A glutamate on a loop of the target, a DinB-like domain-containing protein from Flavobacterium, meets the starting nanobody in three ways: through a backbone hydrogen bond, a salt bridge and side-chain packing. All structures and outcomes here are computed predictions, with no affinity measurements behind them.

Target sequence: MSIQIINQLESALGETVALLSSFNEEQINKIPFEGSWTAAQVGRHLYKSEADIDQLFYAPAQPAGRQPDERAEGLKQILLDYSTKMKSPDFIIPEDMEFDKARLITSLAEANDKMLKAVSGTDLTDIAPLEDGNPLQGSTKLEVVHFITYHTMRHNHQINKIKEIVQ

Starting nanobody: QVQLQESGGGLVQAGGSLRLSCAASERTSDFHGMGWYRQAPGKEREFVATIFRLGVILYADSVKGRFTISRDNAKNTVYLQMNSLKPEDTAVYYCAAIQYRLGKELLYWGQGTQVTVSS

Predicted structure:
Amino acid sequence: MSIQIINQLESALGETVALLSSFNEEQINKIPFEGSWTAAQVGRHLYKSEADIDQLFYAPAQPAGRQPDERAEGLKQILLDYSTKMKSPDFIIPEDMEFDKARLITSLAEANDKMLKAVSGTDLTDIAPLEDGNPLQGSTKLEVVHFITYHTMRHNHQINKIKEIVQ
Amino acid sequence: QVQLQESGGGLVQAGGSLRLSCAASERTSDFHGMGWYRQAPGKEREFVATIFRLGVILYADSVKGRFTISRDNAKNTVYLQMNSLKPEDTAVYYCAAIQYRLGKELLYWGQGTQVTVSS
């Protein structure tokens, strides 16, 4: 169970880097249509959502007292329904600017490496120590892995759509 | 130019409660984390609690279950709810912010607010 989602996480994270790498510097910062993020902005959003998440996995935590993947299917249904529009919380909205491609990809790859190491070295069955009001409050660390996986897959779909437009 | 302003300190009897606030001059979402430290007379400054940007919370063992850190990013404010206070909680409490800059983490400190717990 845990090994399968960890493999999916690694695959989704790798796909993001590969997709962003496939844009040239001008294309990665090109607005595909009015009101849209650029591919670079989607990458920046993913970075802001995931940087330092290794702290969550290493943080002391309490046993769940339930099946550790109980919420995973609900997360999957919500995040992988690409027909649904979603709004990001303010603190992970990307800056309204152009980004340097190499620095963006490097920062994301480094964040991904830290995350994967933490996930692989941690007991994921405990409740993640998250603040009250966090949408993932009450989730196990395993369910956070599921969330990150599906959230990343959703944005990879978005980047693919942007690529079709700006190429 | 980060400025942190604590409030809410005071005198309280043992078993009582206080709530500290820390207002930041910059958006709290721009910091890597924010939290609280305290320094009792004649002792080194010690960690109390931190809330990180993504909402991960850490507590010192001495305060777990009694203190709760929280934040309101719309108000650029971090809070420390202190319940079941003990005389050993008497200290100056400092707000701290961590900012990532030029590849380094920088710590910024508030002026401190006195908390005194009487027997």

Numbering runs sequentially along each chain, and every change is made in the binder. The glutamate is target E131, held by binder I51, G55 and I57 in CDR2 and R71 in the framework. CDR2 supplies most of the starting interface, while CDR1 reaches target D52, Q55 and F91.

## Step 1: position 57

Problem: What does I57→T, a smaller and more polar residue in CDR2, do?

Solution: It scores level with the start and is dropped. Like isoleucine, threonine lies against target E131 and makes a backbone hydrogen bond to target P129.

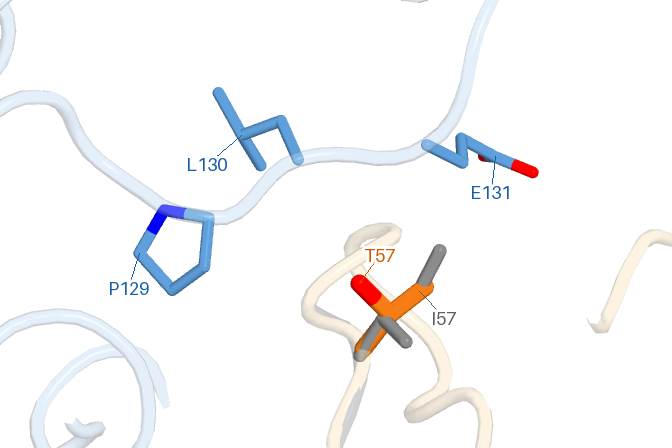
I57→T, with the old side chain gray, the new one orange, and target P129, L130 and E131 blue. Dashes in these pictures mark polar contacts in a single prediction; the text counts only contacts that most of the models share.

## Step 2: all three CDRs

Problem: How do S29→L, L54→I, V56→I and Y100→R fare together?

Solution: The calculation is about indifferent, so the start remains the current lead. Binder L29 adds contact with target D90, I56 adds target I53, and I54 trades target S49 for F91. Binder R100 and R27 form salt bridges with target D52 and D90, respectively. However, binder H32 loses target D52, and R53 loses its hydrogen bond to target K48, so gains and losses may cancel.

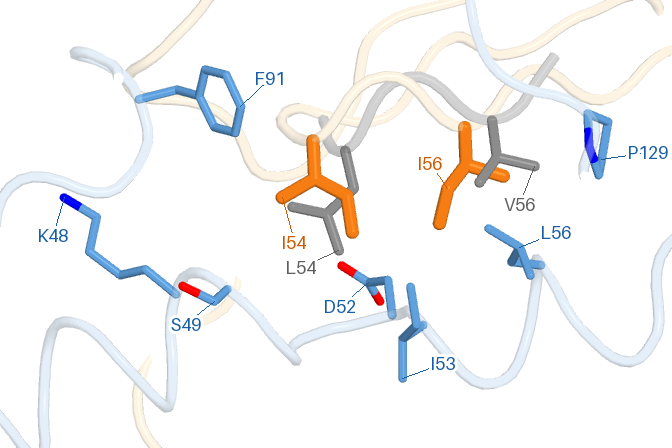
L54→I and V56→I beside target S49, I53, L56 and F91.

## Step 3: position 53

Problem: What follows from R53→W in CDR2?

Solution: The change is predicted to destabilize the complex greatly and is discarded. Arginine hydrogen-bonds to the backbone of target K48 and A51, whereas the variant has no reliable pose. A rigid indole probably cannot reproduce those bonds.

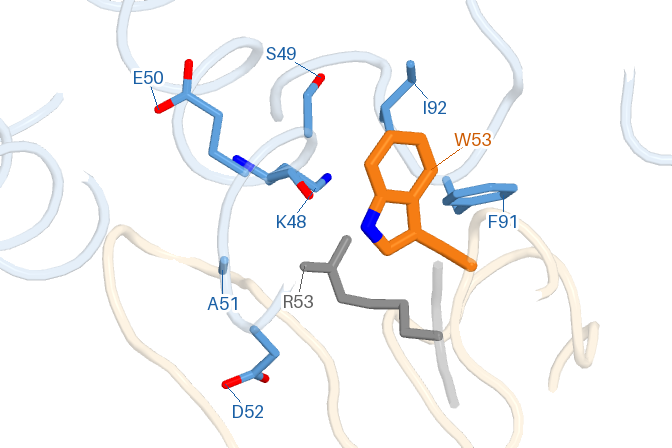
R53→W near target K48, A51 and D52.

## Step 4: CDR1 and CDR2

Problem: What about H32→Y, R53→Y, L54→E and G55→H?

Solution: The set scores far below the current lead and is dropped. The original residues hydrogen-bond across the site, including to target D52, K48, N134 and E131, and the variant cannot be placed with confidence. A charge where binder L54 meets hydrophobic target I53 may be costly, but no single change can be blamed.

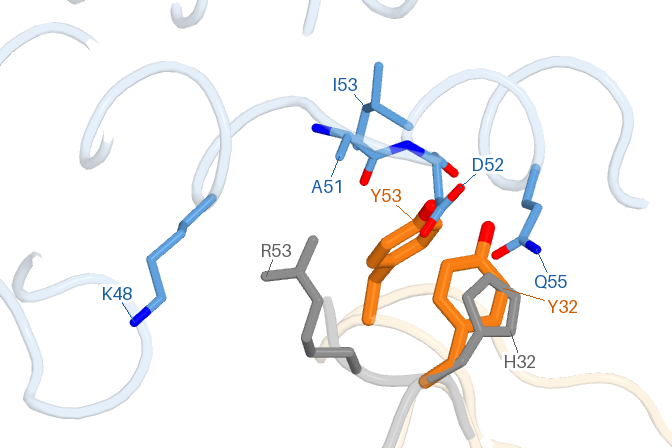
R53→Y and H32→Y, laid onto the earlier design's pose, near target K48, D52 and Q55.

## Step 5: position 57

Problem: Does moving a methyl branch, I57→L, matter?

Solution: It is computed to be favorable and gives the new current lead. Leucine keeps the backbone bond and extends its packing from target E131 to P129 and L130, suggesting a closer fit to this loop. Binder L58 shifts from target A59 to P60.

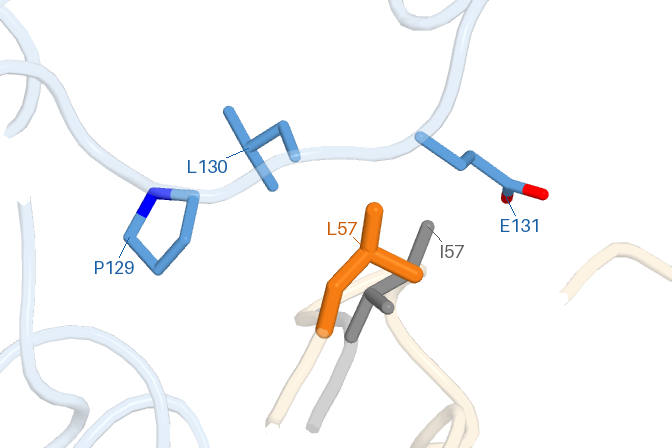
I57→L beside target P129, L130 and E131.

## Step 6: position 29

Problem: What does S29→L in CDR1 do alone?

Solution: It scores about the same and is not kept. Serine has no stable contact in the current lead. Leucine reaches the ring of target F91, apparently to little effect.

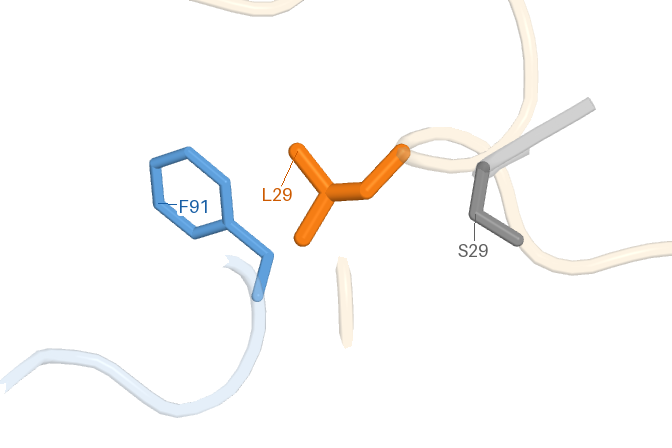
S29→L beside target F91.

## Step 7: position 28

Problem: And the neighboring change, T28→I?

Solution: This one is favored by the calculation and carried forward. Neither residue touches the target consistently, so the contacts do not explain the gain.

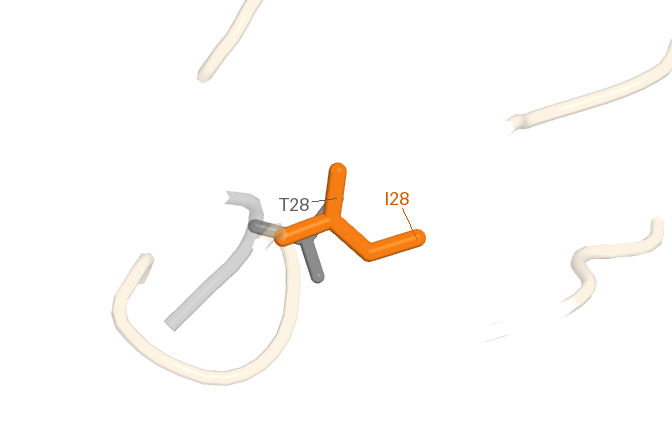
T28→I, with no target residue near enough to draw.

## Step 8: all three CDRs

Problem: How does the combination H32→K, V56→I, L58→N and Y100→R compare?

Solution: It is predicted to stabilize the complex, and all four changes stay. Where Y100 has no lasting contact, binder R100 forms a salt bridge with target D52, though near the positive target K114. The larger I56 extends from target L56 to I53 and Q55. Binder K32 rests against target D52 without histidine's hydrogen bond, and N58 only grazes leucine's partner, target P60. Charge pairing and added packing plausibly help, but neither is isolated.

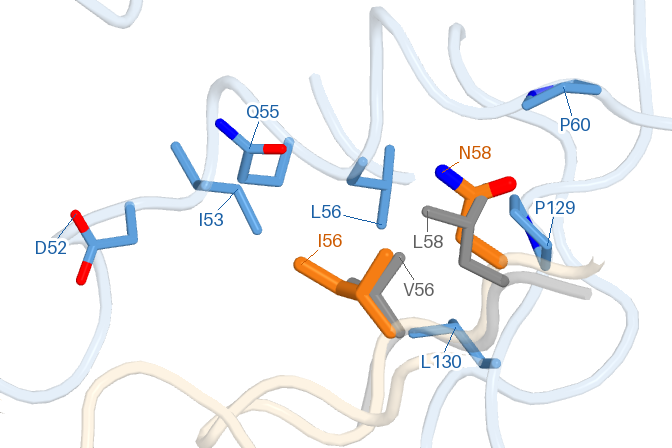
V56→I and L58→N near target I53, Q55, L56 and P60.

## Step 9: position 57

Problem: What does a positive charge, L57→R, bring?

Solution: It is strongly disfavored by the calculation, so leucine stays. Arginine gains a salt bridge with target D132 and a hydrogen bond to the backbone of target L130. Yet it stops packing against target P129 and L130, and binder I56 loses target I53. The nonpolar fit seems worth more than the new polar bonds.

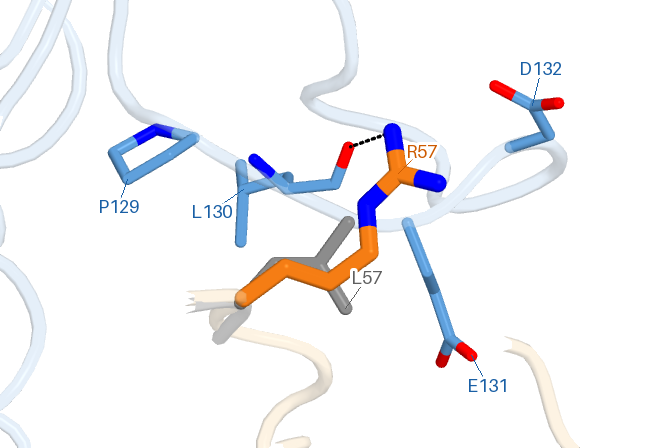
L57→R beside target P129, L130, E131 and D132.

## Step 10: CDR1 and CDR3

Problem: What happens when S29→L comes with L107→Y?

Solution: The pair scores above the current lead and is adopted. Binder L29 again gains target F91, while position 107 has no persistent contact before or after. The neutral result of step 6 hints at a role for Y107, but the background has also changed, leaving the credit uncertain.

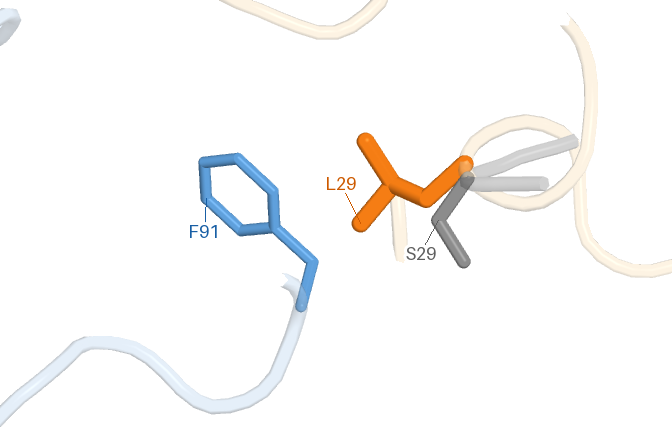
S29→L next to target F91.

## Step 11: CDR2 and CDR3

Problem: Where do F52→N, I56→L, L57→F and R100→Q leave the design?

Solution: They are computed to be highly unfavorable and are rejected. The replaced residues pack against target Q55, L56 and the P129 loop, and pair with target D52. Losing that fit and charge may explain the result, but the variant yields no trustworthy pose to check.

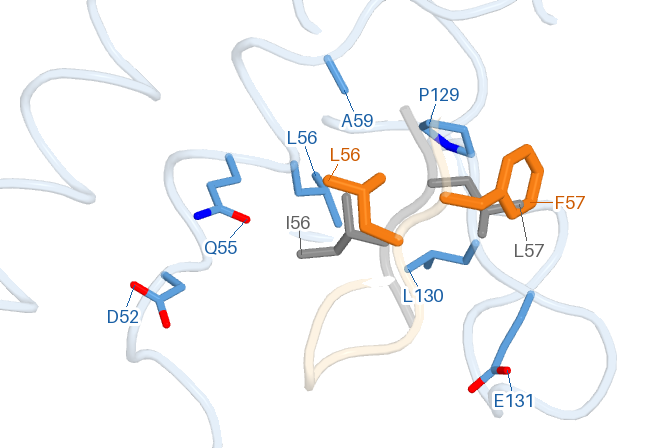
I56→L and L57→F near target Q55, L56, P129 and L130.

## Step 12: CDR1 and CDR3

Problem: What is the effect of K32→H, Q99→E, L106→I and Y107→F?

Solution: The variant scores below the current lead and is set aside. Binder H32 regains a hydrogen bond to target D52 and touches target Q55, and R100 adds a salt bridge to target D54, while binder L54 loses target S49. The three changed CDR3 positions make no regular contact either way, so the contacts offer no clear explanation.

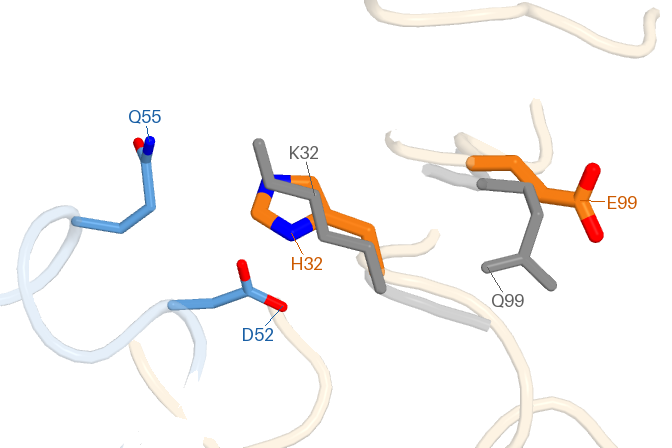
K32→H and Q99→E with target D52 and Q55.

## Step 13: position 57

Problem: How does a negative charge, L57→D, fare?

Solution: A large destabilization is predicted, and leucine remains. With aspartate, no dependable pose emerges. It probably sacrifices leucine's packing on the target loop and may repel target E131 and D132.

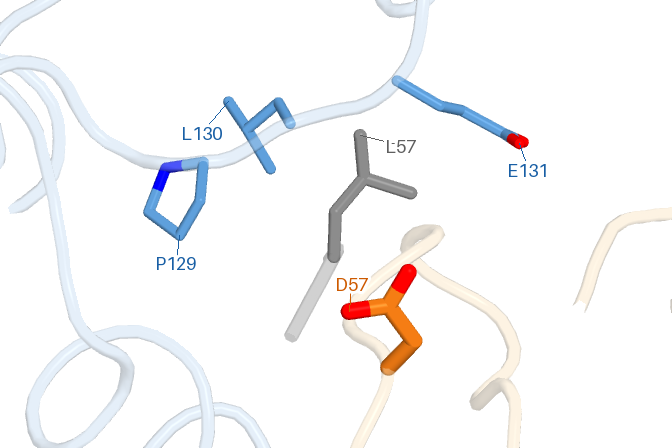
L57→D near target P129, L130 and E131.

## Step 14: position 106

Problem: Does shortening a CDR3 side chain, L106→V, make a difference?

Solution: The change is computed to be roughly neutral and is not retained. Fittingly, neither residue has a stable partner on the target.

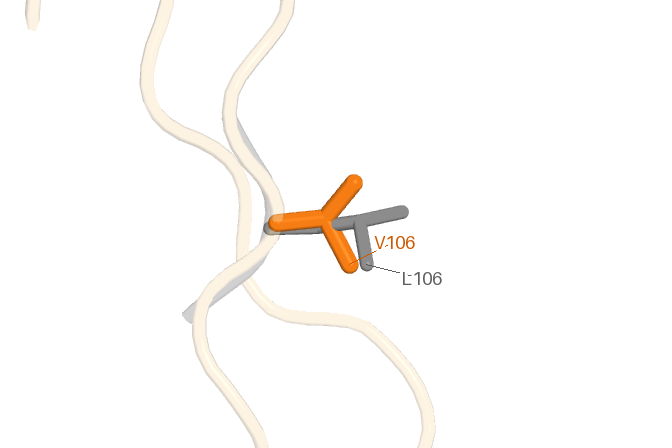
L106→V, with no target residue within drawing range.

## Step 15: CDR1 and CDR2

Problem: What comes of K32→H with L54→Y?

Solution: The pair scores far below the current lead and is dropped. Tyrosine keeps leucine's contacts, adds packing on target D52 and F91, and hydrogen-bonds to the backbone of target K48, A51 and D52. Histidine adds a hydrogen bond to target Q55. Meanwhile, binder R53 loses its bond to target K48, and I56 loses target I53. The bulky ring may displace its neighbors, though K32→H could share the blame.

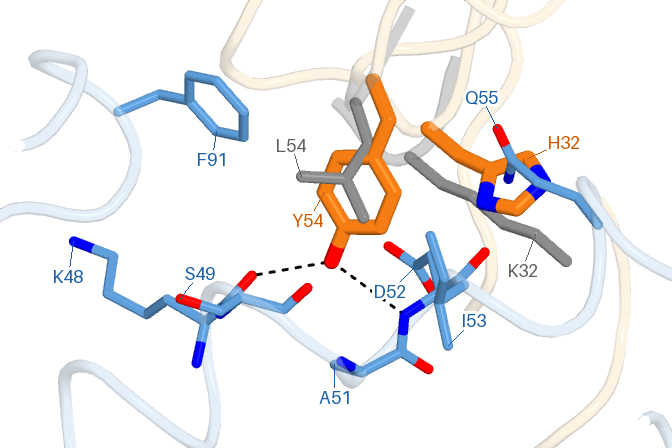
L54→Y and K32→H among target K48, A51, D52, Q55 and F91.

## What the target wants

The best design is that of step 10, which scores far above the start. It carries T28→I, S29→L, H32→K, V56→I, I57→L, L58→N, Y100→R and L107→Y.

Final nanobody: QVQLQESGGGLVQAGGSLRLSCAASERILDFKGMGWYRQAPGKEREFVATIFRLGILNYADSVKGRFTISRDNAKNTVYLQMNSLKPEDTAVYYCAAIQRRLGKELYYWGQGTQVTVSS

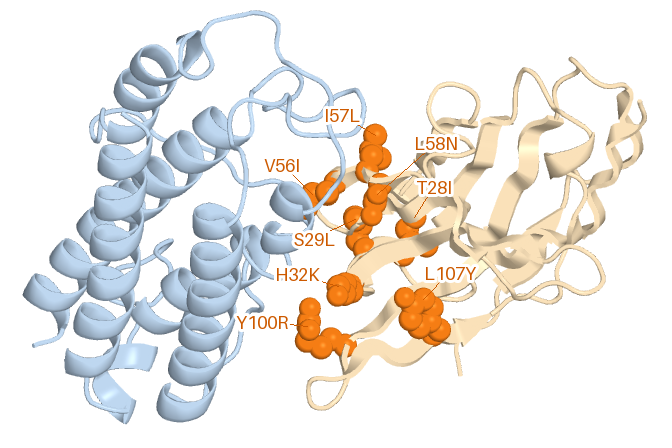
The final complex, with the target pale blue, the binder pale orange and side chains that differ from the start as orange spheres.

The predictions favor an interface centered on CDR2. Binder G55 and L57 pair with the backbone of target E131 and P129, supported by binder I51 and the R71 salt bridge. Leucine is the best residue tried at binder position 57, and arginine suits position 53, where it bonds to the backbone of target K48. With less direct support, the predictions also favor aliphatic binder residues at 54 and 56 against target I53, F52 against target Q55, positive K32 and R100 by target D52, and L29 on target F91.

They disfavor arginine or aspartate at binder position 57, tryptophan at 53, and the combinations that put glutamate or tyrosine at 54. Extra hydrogen bonds and salt bridges appear to be a poor trade when they disturb the close packing of CDR2.